# Side-chain replacements in a minibinder against an archaeal GP-PDE domain protein

An arginine in a loop is the landmark of this site on the target, a GP-PDE domain-containing protein from Archaea. Its charged tip can donate hydrogen bonds, while its long carbon stem offers a surface for nonpolar side chains. The rest of the site mixes hydrophobic residues with charged ones, many of them on helices.

Target sequence: MRNPGHRLGASGTILENTIEGFRESLRVSSESRFRYWEFDIRESSDGVLFVYHDDTIESGGTKIETANMGFGKIVEAGLEIGIRIPTFWEVVKELEDRDEPVMVEVKQISTDGARKEVIDALSSKPRWKVMATPERFEETFPLETRKRWKEEFDAAGVKVVRVGRHRVDLFKASESRVGWFIARPKWFFGI

Starting binder, 65 residues: MMTREERIAERLAEADREYMARAREALRRYRERPDPESPAASRELLRDLLKLSEESGRRRARIKQ

Folding the sequences together gives this model.
């Protein structure tokens, strides 16, 4: 059974990954299957971290990649379908006073400023972790700068773990060909 | 006749509709700026949306009391 805290408790509904959906789903944290709150983050073309699952959003009848949209246009597109897409920091503020574990899943981050914002938000929160698929991890932390970011995440005490039943440390696994080979297949086959 | 739970749910739905309307107004002001999509404009929109979320949270808490 899937973790009921997925997409802020409203996974599979129009209110997934929203503050409104979260506030209506608070009771799921009392279910025996509850593992953590989880939400998906992406970066807009103007450098804003926001919370949304898919690569694209429909705007004016056309699917457009959110990485190519400014946050204002992303919010506008969401409001057209009756949802208000939140920023990363809005969700952090909503969750920070709660006791439950949190997984922040990275879908798409392009800038060093955004990577630093993730560190800043999570450095004081020992029960919060970053989560990613191996493919999204490689996109988020390109090889050329990966060692530097590992050092910064380690110094802040911010863990980056693999999606799936085994929480493999992705920075550590990426340091060896064997470790990386082991980390990839389970994501691909839905573990 | 509505139960207490149904009356609370209706008031929460009204609060959420007002929150959405205010978010649309904040977006409208952002788009009407002379410098839309600039970092300064984006920071103002983010601040406005955060403030609206906090106000909505307090209103929802009062309704549930």
């Amino acid at each position: 059974m899937r973790n009921p805290g997925h997409r802020l408790g409203a996974s599979g509904t129009i209110l997934e990954n929203t503050i409104e959906g979260f506030r209506e789903s608070l009771r799921v944290s009392s279910e025996s299957r509850f593992r953590y709150w989880e939400f998906d983050i992406r970066e807009s073309s103007d450098g804003v971290l926001f919370v949304y699952h898919d690569d694209t959003i429909e705007s004016g009848g056309t699917k457009i990649e959110t990485a190519n949209m400014g946050f204002g246009k992303i919010v506008e597109a969401g409001l057209e379908i009756g949802i208000r897409i939140p920023t990363f920091w809005e969700v952090v503020k909503e969750l920070e006073d709660r006791d439950e574990p949190v997984m922040v899943e990275v879908k798409q981050i392009s800038t060093d400023g955004a990577r630093k914002e993730v560190i800043d938000a999570l450095s004081s929160k020992p029960r919060w972790k970053v989560m990613a698929t191996p493919e999204r991890f490689e996109e988020t932390f390109p090889l050329e700068t990966r060692k530097r970011w590992k050092e910064e995440f380690d110094a802040a005490g911010v863990k980056v773990v693999r999606v799936g039943r085994h929480r493999v440390d992705l920075f550590k696994a990426s340091e060896s060909r064997v470790g990386w080979f082991i980390a990839r297949p389970k994501w691909f086959f839905g573990i | 006749m509505m139960t207490r739970e149904e009356r609370i749910a209706e008031r929460l739905a009204e609060a959420d509709r007002e929150y959405m309307a205010r978010a649309r107004e904040a977006l409208r002001r952002y788009r009407e700026r002379p410098d839309p999509e600039s970092p300064a404009a984006s920071r103002e929109l983010l601040r406005d949306l955060l403030k609206l979320s906090e106000e909505s949270g307090r209103r929802r808490a009062r309704i549930k009391q």

The binder meets the target with two helices, and both reach that arginine, R84. All structures and binding outcomes described here come from computation, not from experiment.

## R31G

Replacing R31 in the binder's first helix with glycine is predicted to be neutral, so the starting design stays. The arginine lies against target E76 and forms a salt bridge with it, whereas glycine makes no lasting contact. Elsewhere, binder Y19 settles against target R84. Either the arginine's bridge is worth little, or that added contact offsets its loss.

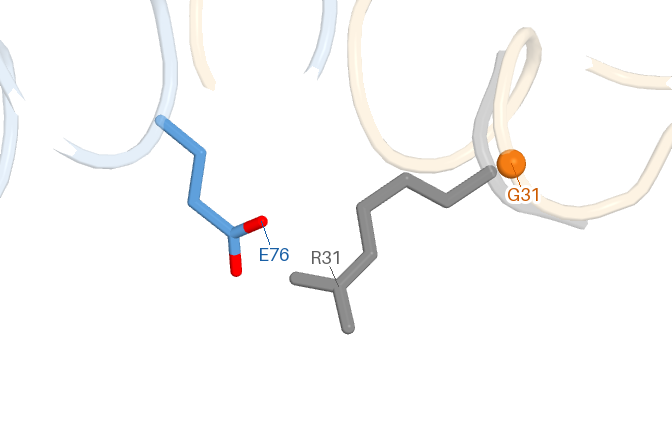
R31G beside target E76, with the old side chain in gray, the new one in orange and the target in blue. Throughout, dashed lines are the polar contacts of just the one model drawn; a bond that most other predictions lack is treated as absent in the text.

## Y19K

The Y19K mutant brings a large predicted loss and is set aside. From the first helix, the tyrosine rests on target E20 and hydrogen-bonds to both E20 and R84. With lysine, the binder cannot be placed reliably. Lysine could in principle pair with E20, but it lacks the ring and would bring positive charge near R84, which may explain the loss.

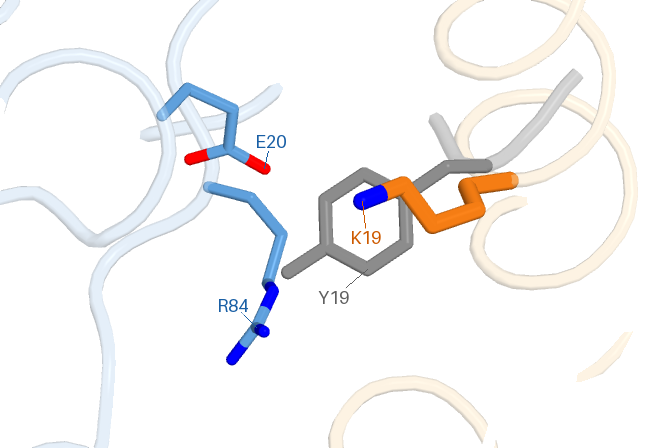
Y19K with target E20 and R84.

## K64E

Computed binding stays about the same with K64E, which is not kept. This lysine, near the end of the binder's second helix, only grazes target R23. Glutamate might be expected to attract that arginine, but it forms no stable contact, probably because the position is too peripheral.

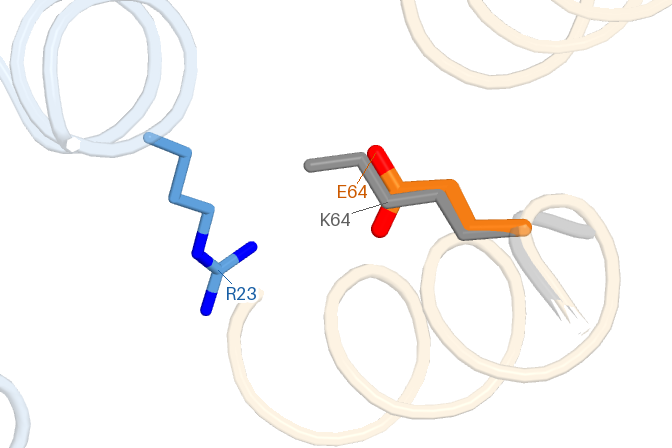
K64E with target R23.

## R31K

R31K is predicted to be beneficial, and this mutant becomes the best design so far. Lysine preserves the salt bridge to target E76, although in this model it lacks the arginine's close packing there. Binder Y19 also gains contact with target R84, but it does so in the neutral R31G mutant too. The smaller charged group of lysine may simply pair with E76 more comfortably.

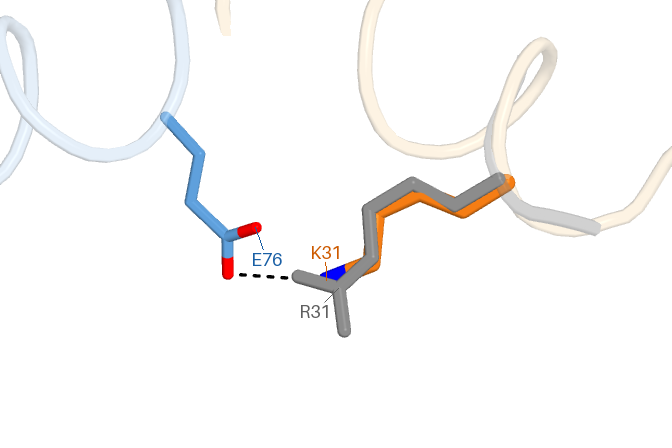
R31K with target E76.

## L46I

The modelled interaction gets much stronger with L46I, which is carried forward alongside R31K. At this position in the second helix, both isomers touch target V48, F71 and T87. The differences appear nearby: binder L49 gains contact with target V75, while binder S53 loses hydrogen bonds to target R84 and E90. Isoleucine branches closer to the backbone and may seat the helix differently, though the contacts do not fully explain so large a gain.

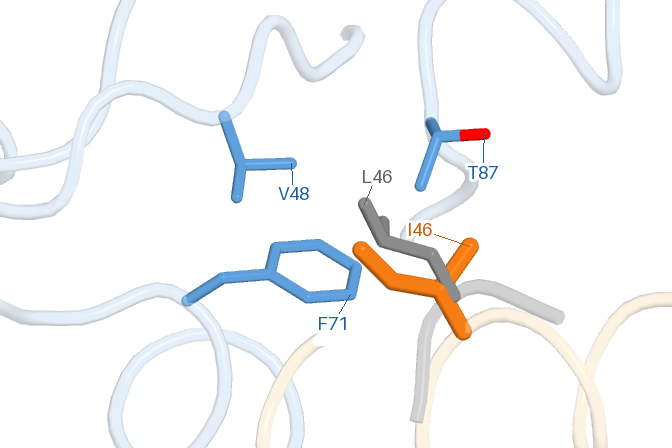
L46I with target V48, F71 and T87.

## L27Y

The L27Y mutant scores far below the best design so far and is dropped. In the first helix, leucine lies against target E76 and L79. Tyrosine gives up L79, contacts G72 and E76, and hydrogen-bonds to E76, while binder K31 loses both its packing and its salt bridge with that glutamate. The larger ring seems to displace the lysine from its partner, so a new hydrogen bond can cost more than it returns.

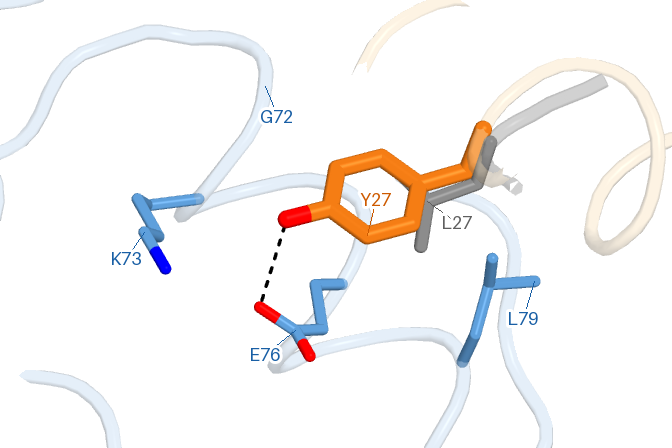
L27Y with target G72, K73, E76 and L79.

## S53G

Computed binding goes down with S53G, so serine stays in the second helix. The backbone hydrogen bond with target R23 survives the replacement, but binder L50 loses contact with target E90. Glycine's flexibility tends to destabilize helices, and a looser local structure is a plausible cause.

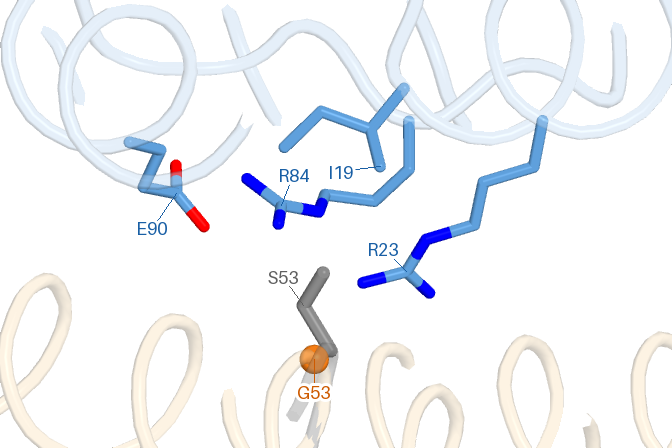
S53G with target I19, R23, R84 and E90.

## M20F

M20F makes little predicted difference and is not adopted. Methionine, in the first helix, covers the target's loop residues G82, I83 and R84. Phenylalanine keeps I83 and R84 and trades G82 for L79, but binder R24 and L27 both lose touch with L79. The ring appears to redistribute the packing without adding to it.

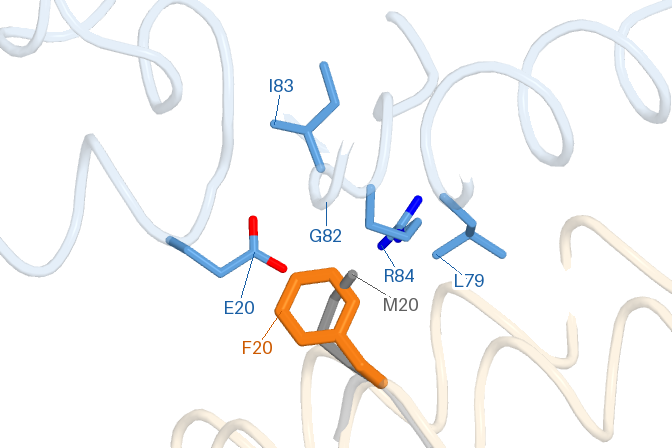
M20F with target E20, L79, G82, I83 and R84.

## R60H

The R60H mutant scores level with the best design so far, which keeps its arginine. Late in the second helix, R60 only brushes target R23 and E24 in this model. Histidine sits more closely against R23, but that contact seems to be worth no more than what it replaces.

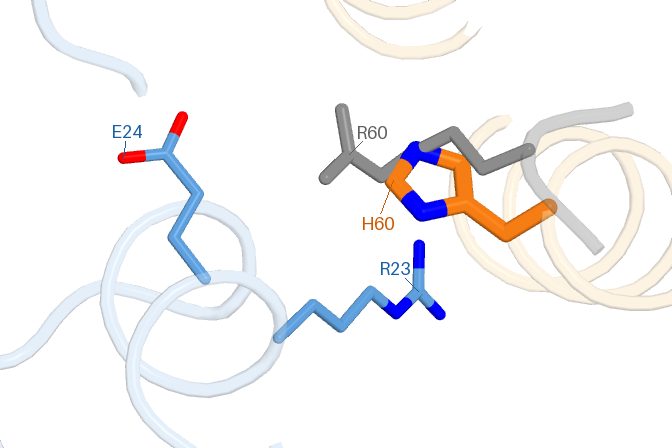
R60H with target R23 and E24.

## G57Q

G57Q is predicted to be strongly deleterious, and glycine is retained. This second-helix glycine makes only marginal contact with target R23, and glutamine does no more than skim R23, K93 and E94. Other binder residues shift: L45 meets target F71, S53 regains hydrogen bonds to target R84 and E90, and L49 loses target V75. The changes at S53 and L49 reverse those seen with L46I, suggesting that the added bulk pushes the helix out of a favorable position.

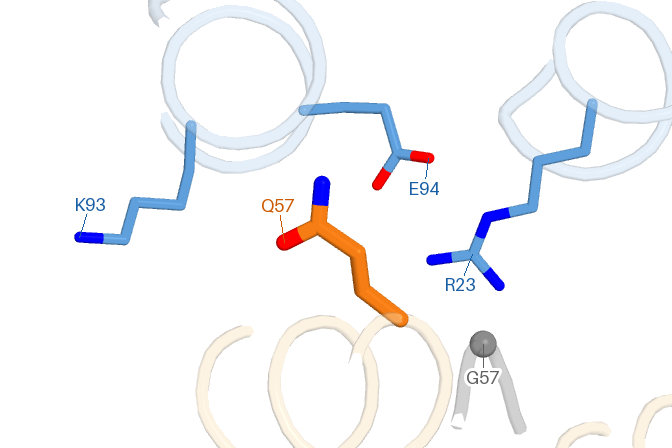
G57Q with target R23, K93 and E94.

## L45P

Computed binding falls sharply with L45P, which is discarded. The leucine has only glancing contact with target F71 and G72, yet the proline mutant has no dependable bound arrangement. Proline lacks a backbone amide hydrogen and tends to kink helices, so the likely cause is distortion of the binder's second helix right beside I46.

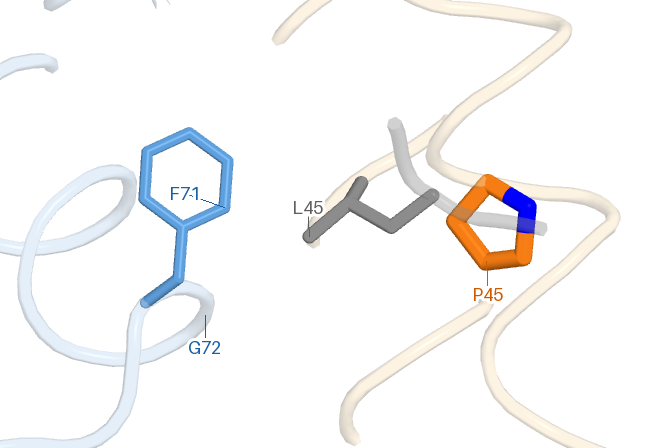
L45P laid onto the earlier design's pose, with target F71 and G72.

## L49R

A large predicted loss follows L49R, and the best design so far is unchanged. From the second helix, leucine nestles against target F71, V75 and R84. With arginine, the position of the binder becomes uncertain. A long, positive side chain probably suits neither the nonpolar surface nor the like charge of R84.

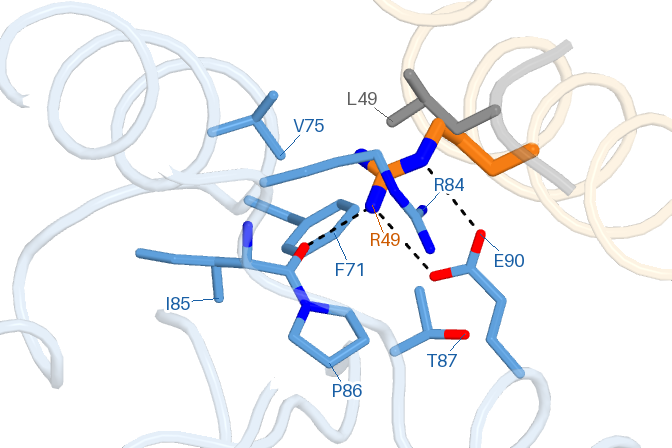
L49R among target residues including F71, V75, R84 and E90.

## L49Q

The modelled interaction gets weaker with L49Q, so leucine stays. Glutamine still reaches target V75 and R84 but loses F71, and new hydrogen bonds from binder S53 to target R23 and E90 do not make up the difference. Being uncharged and nearer leucine's size may make glutamine less disruptive than arginine. Together, these mutants point to a preference for a nonpolar side chain.

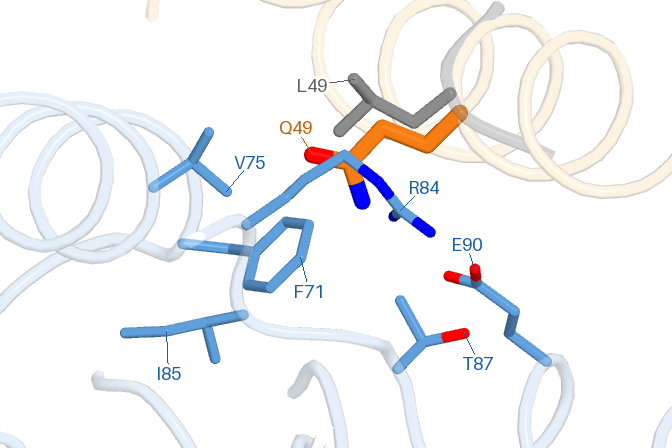
L49Q among target residues including F71, V75, R84 and E90.

## S42T

S42T gives a predicted gain and joins R31K and L46I in the best design so far. Early in the second helix, serine and threonine each hydrogen-bond to D46 in a target loop. Threonine's extra methyl group may help hold the hydroxyl in place, but the contacts themselves show no difference that explains the gain.

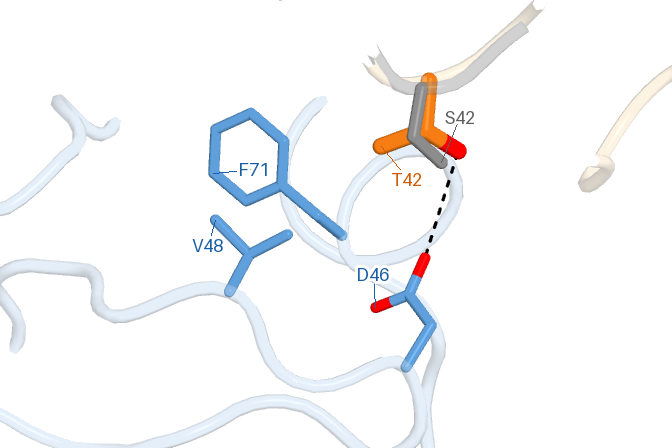
S42T with target D46, V48 and F71.

## L50E

The L50E replacement is predicted to be neutral and is not carried forward. Leucine in the second helix leans against target E90, and glutamate does the same despite the like charge. The spot may be exposed enough for water to soften the repulsion.

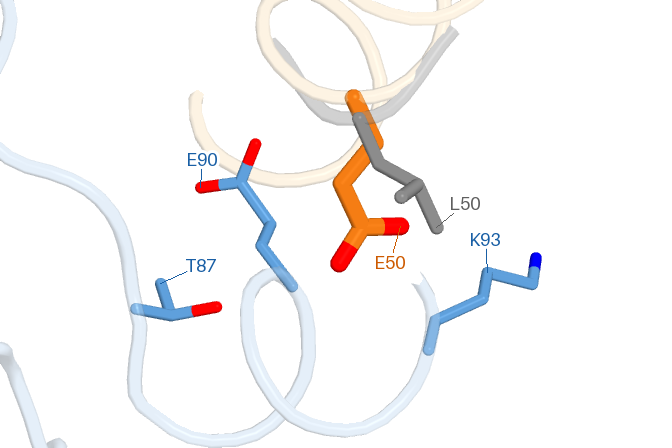
L50E with target T87, E90 and K93.

## K64D

With K64D, computed binding holds roughly steady, and lysine remains. Aspartate loses the lysine's faint contact with target R23. Elsewhere, binder Y19 gains packing against target R84, while binder R60 loses the salt bridge to target E24 that it makes in the best design so far. As with K64E, the charge at this end of the helix seems to matter little.

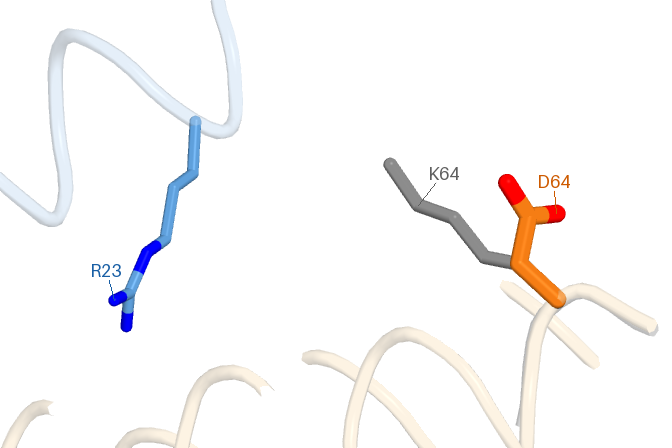
K64D with target R23.

## E54R

E54R leaves the modelled interaction about as strong as before and is not kept. The glutamate, in the second helix, forms a salt bridge with target K93, whereas arginine finds no consistent partner. Exposed salt bridges often contribute little because water solvates the separate charges well, and that may be the case here.

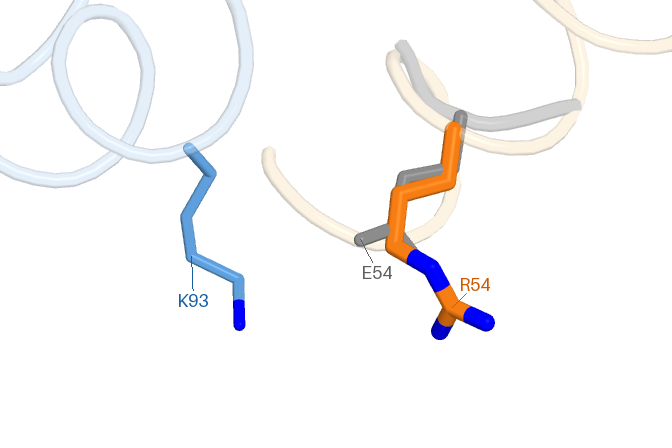
E54R with target K93.

## I46K

The I46K mutant scores about the same as the best design so far, so isoleucine stays. Lysine keeps contact with target V48 and F71 but loses T87. Meanwhile, binder L45 and L49 gain contact with target F71, and binder L50 with target K93. Lysine's carbon chain may stand in for part of the isoleucine while its neighbors compensate, so branching near the backbone is evidently not the only way to suit this position.

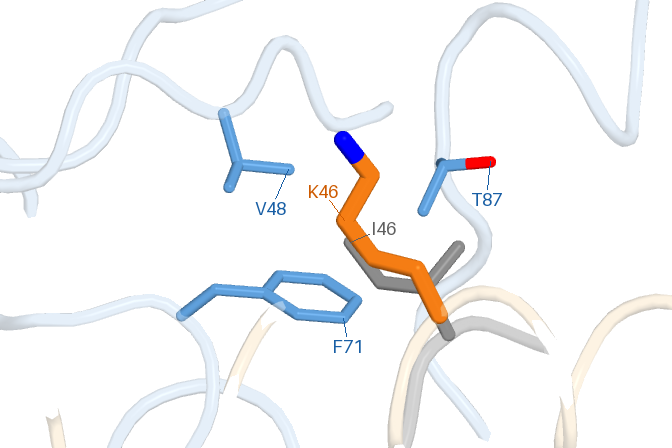
I46K with target V48, F71 and T87.

## The design with R31K, S42T and L46I

The best design overall carries R31K, S42T and L46I. Its computed binding is far above that of the starting design, and its interface is predicted with confidence.

Final sequence: MMTREERIAERLAEADREYMARAREALRRYKERPDPESPAATRELIRDLLKLSEESGRRRARIKQ

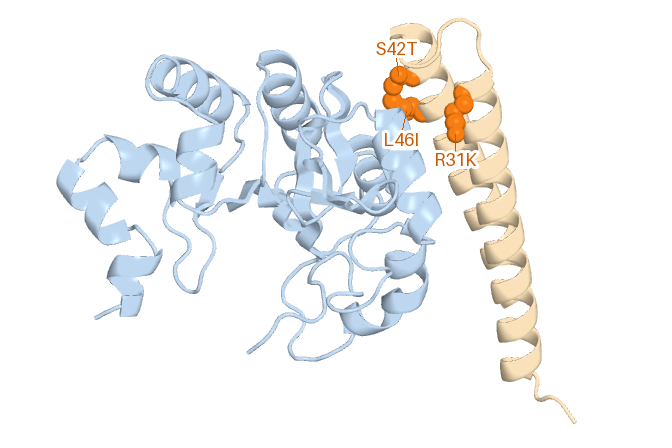
The whole final complex, with the target in pale blue, the binder in pale orange and the side chains changed by R31K, S42T and L46I as orange spheres.

## What this target wants from a binder

On the binder's first helix, the predictions favor tyrosine at position 19 to engage target E20 and R84, and leucine at 27 against target E76 and L79. Lysine is preferred at 31 as the partner of E76. At 20, either methionine or phenylalanine can cover the target loop around I83.

On the second helix, they favor threonine at 42 for the hydrogen bond to target D46, and nonpolar leucine at 49 against target V75 and R84. At 46, facing target V48 and F71, isoleucine is predicted to be much better than leucine, and lysine does about as well as isoleucine. Binder positions 50, 54, 60 and 64 tolerate the changes of charge tried, without predicted benefit.

The predictions argue against lysine at 19, a bulky tyrosine at 27, and polar or positive side chains at 49. They also disfavor proline at 45, glycine at 53 and glutamine in place of glycine at 57, which probably disturb the shape or seating of the second helix. A replacement is therefore best judged by what happens to its neighbors' contacts as well as its own.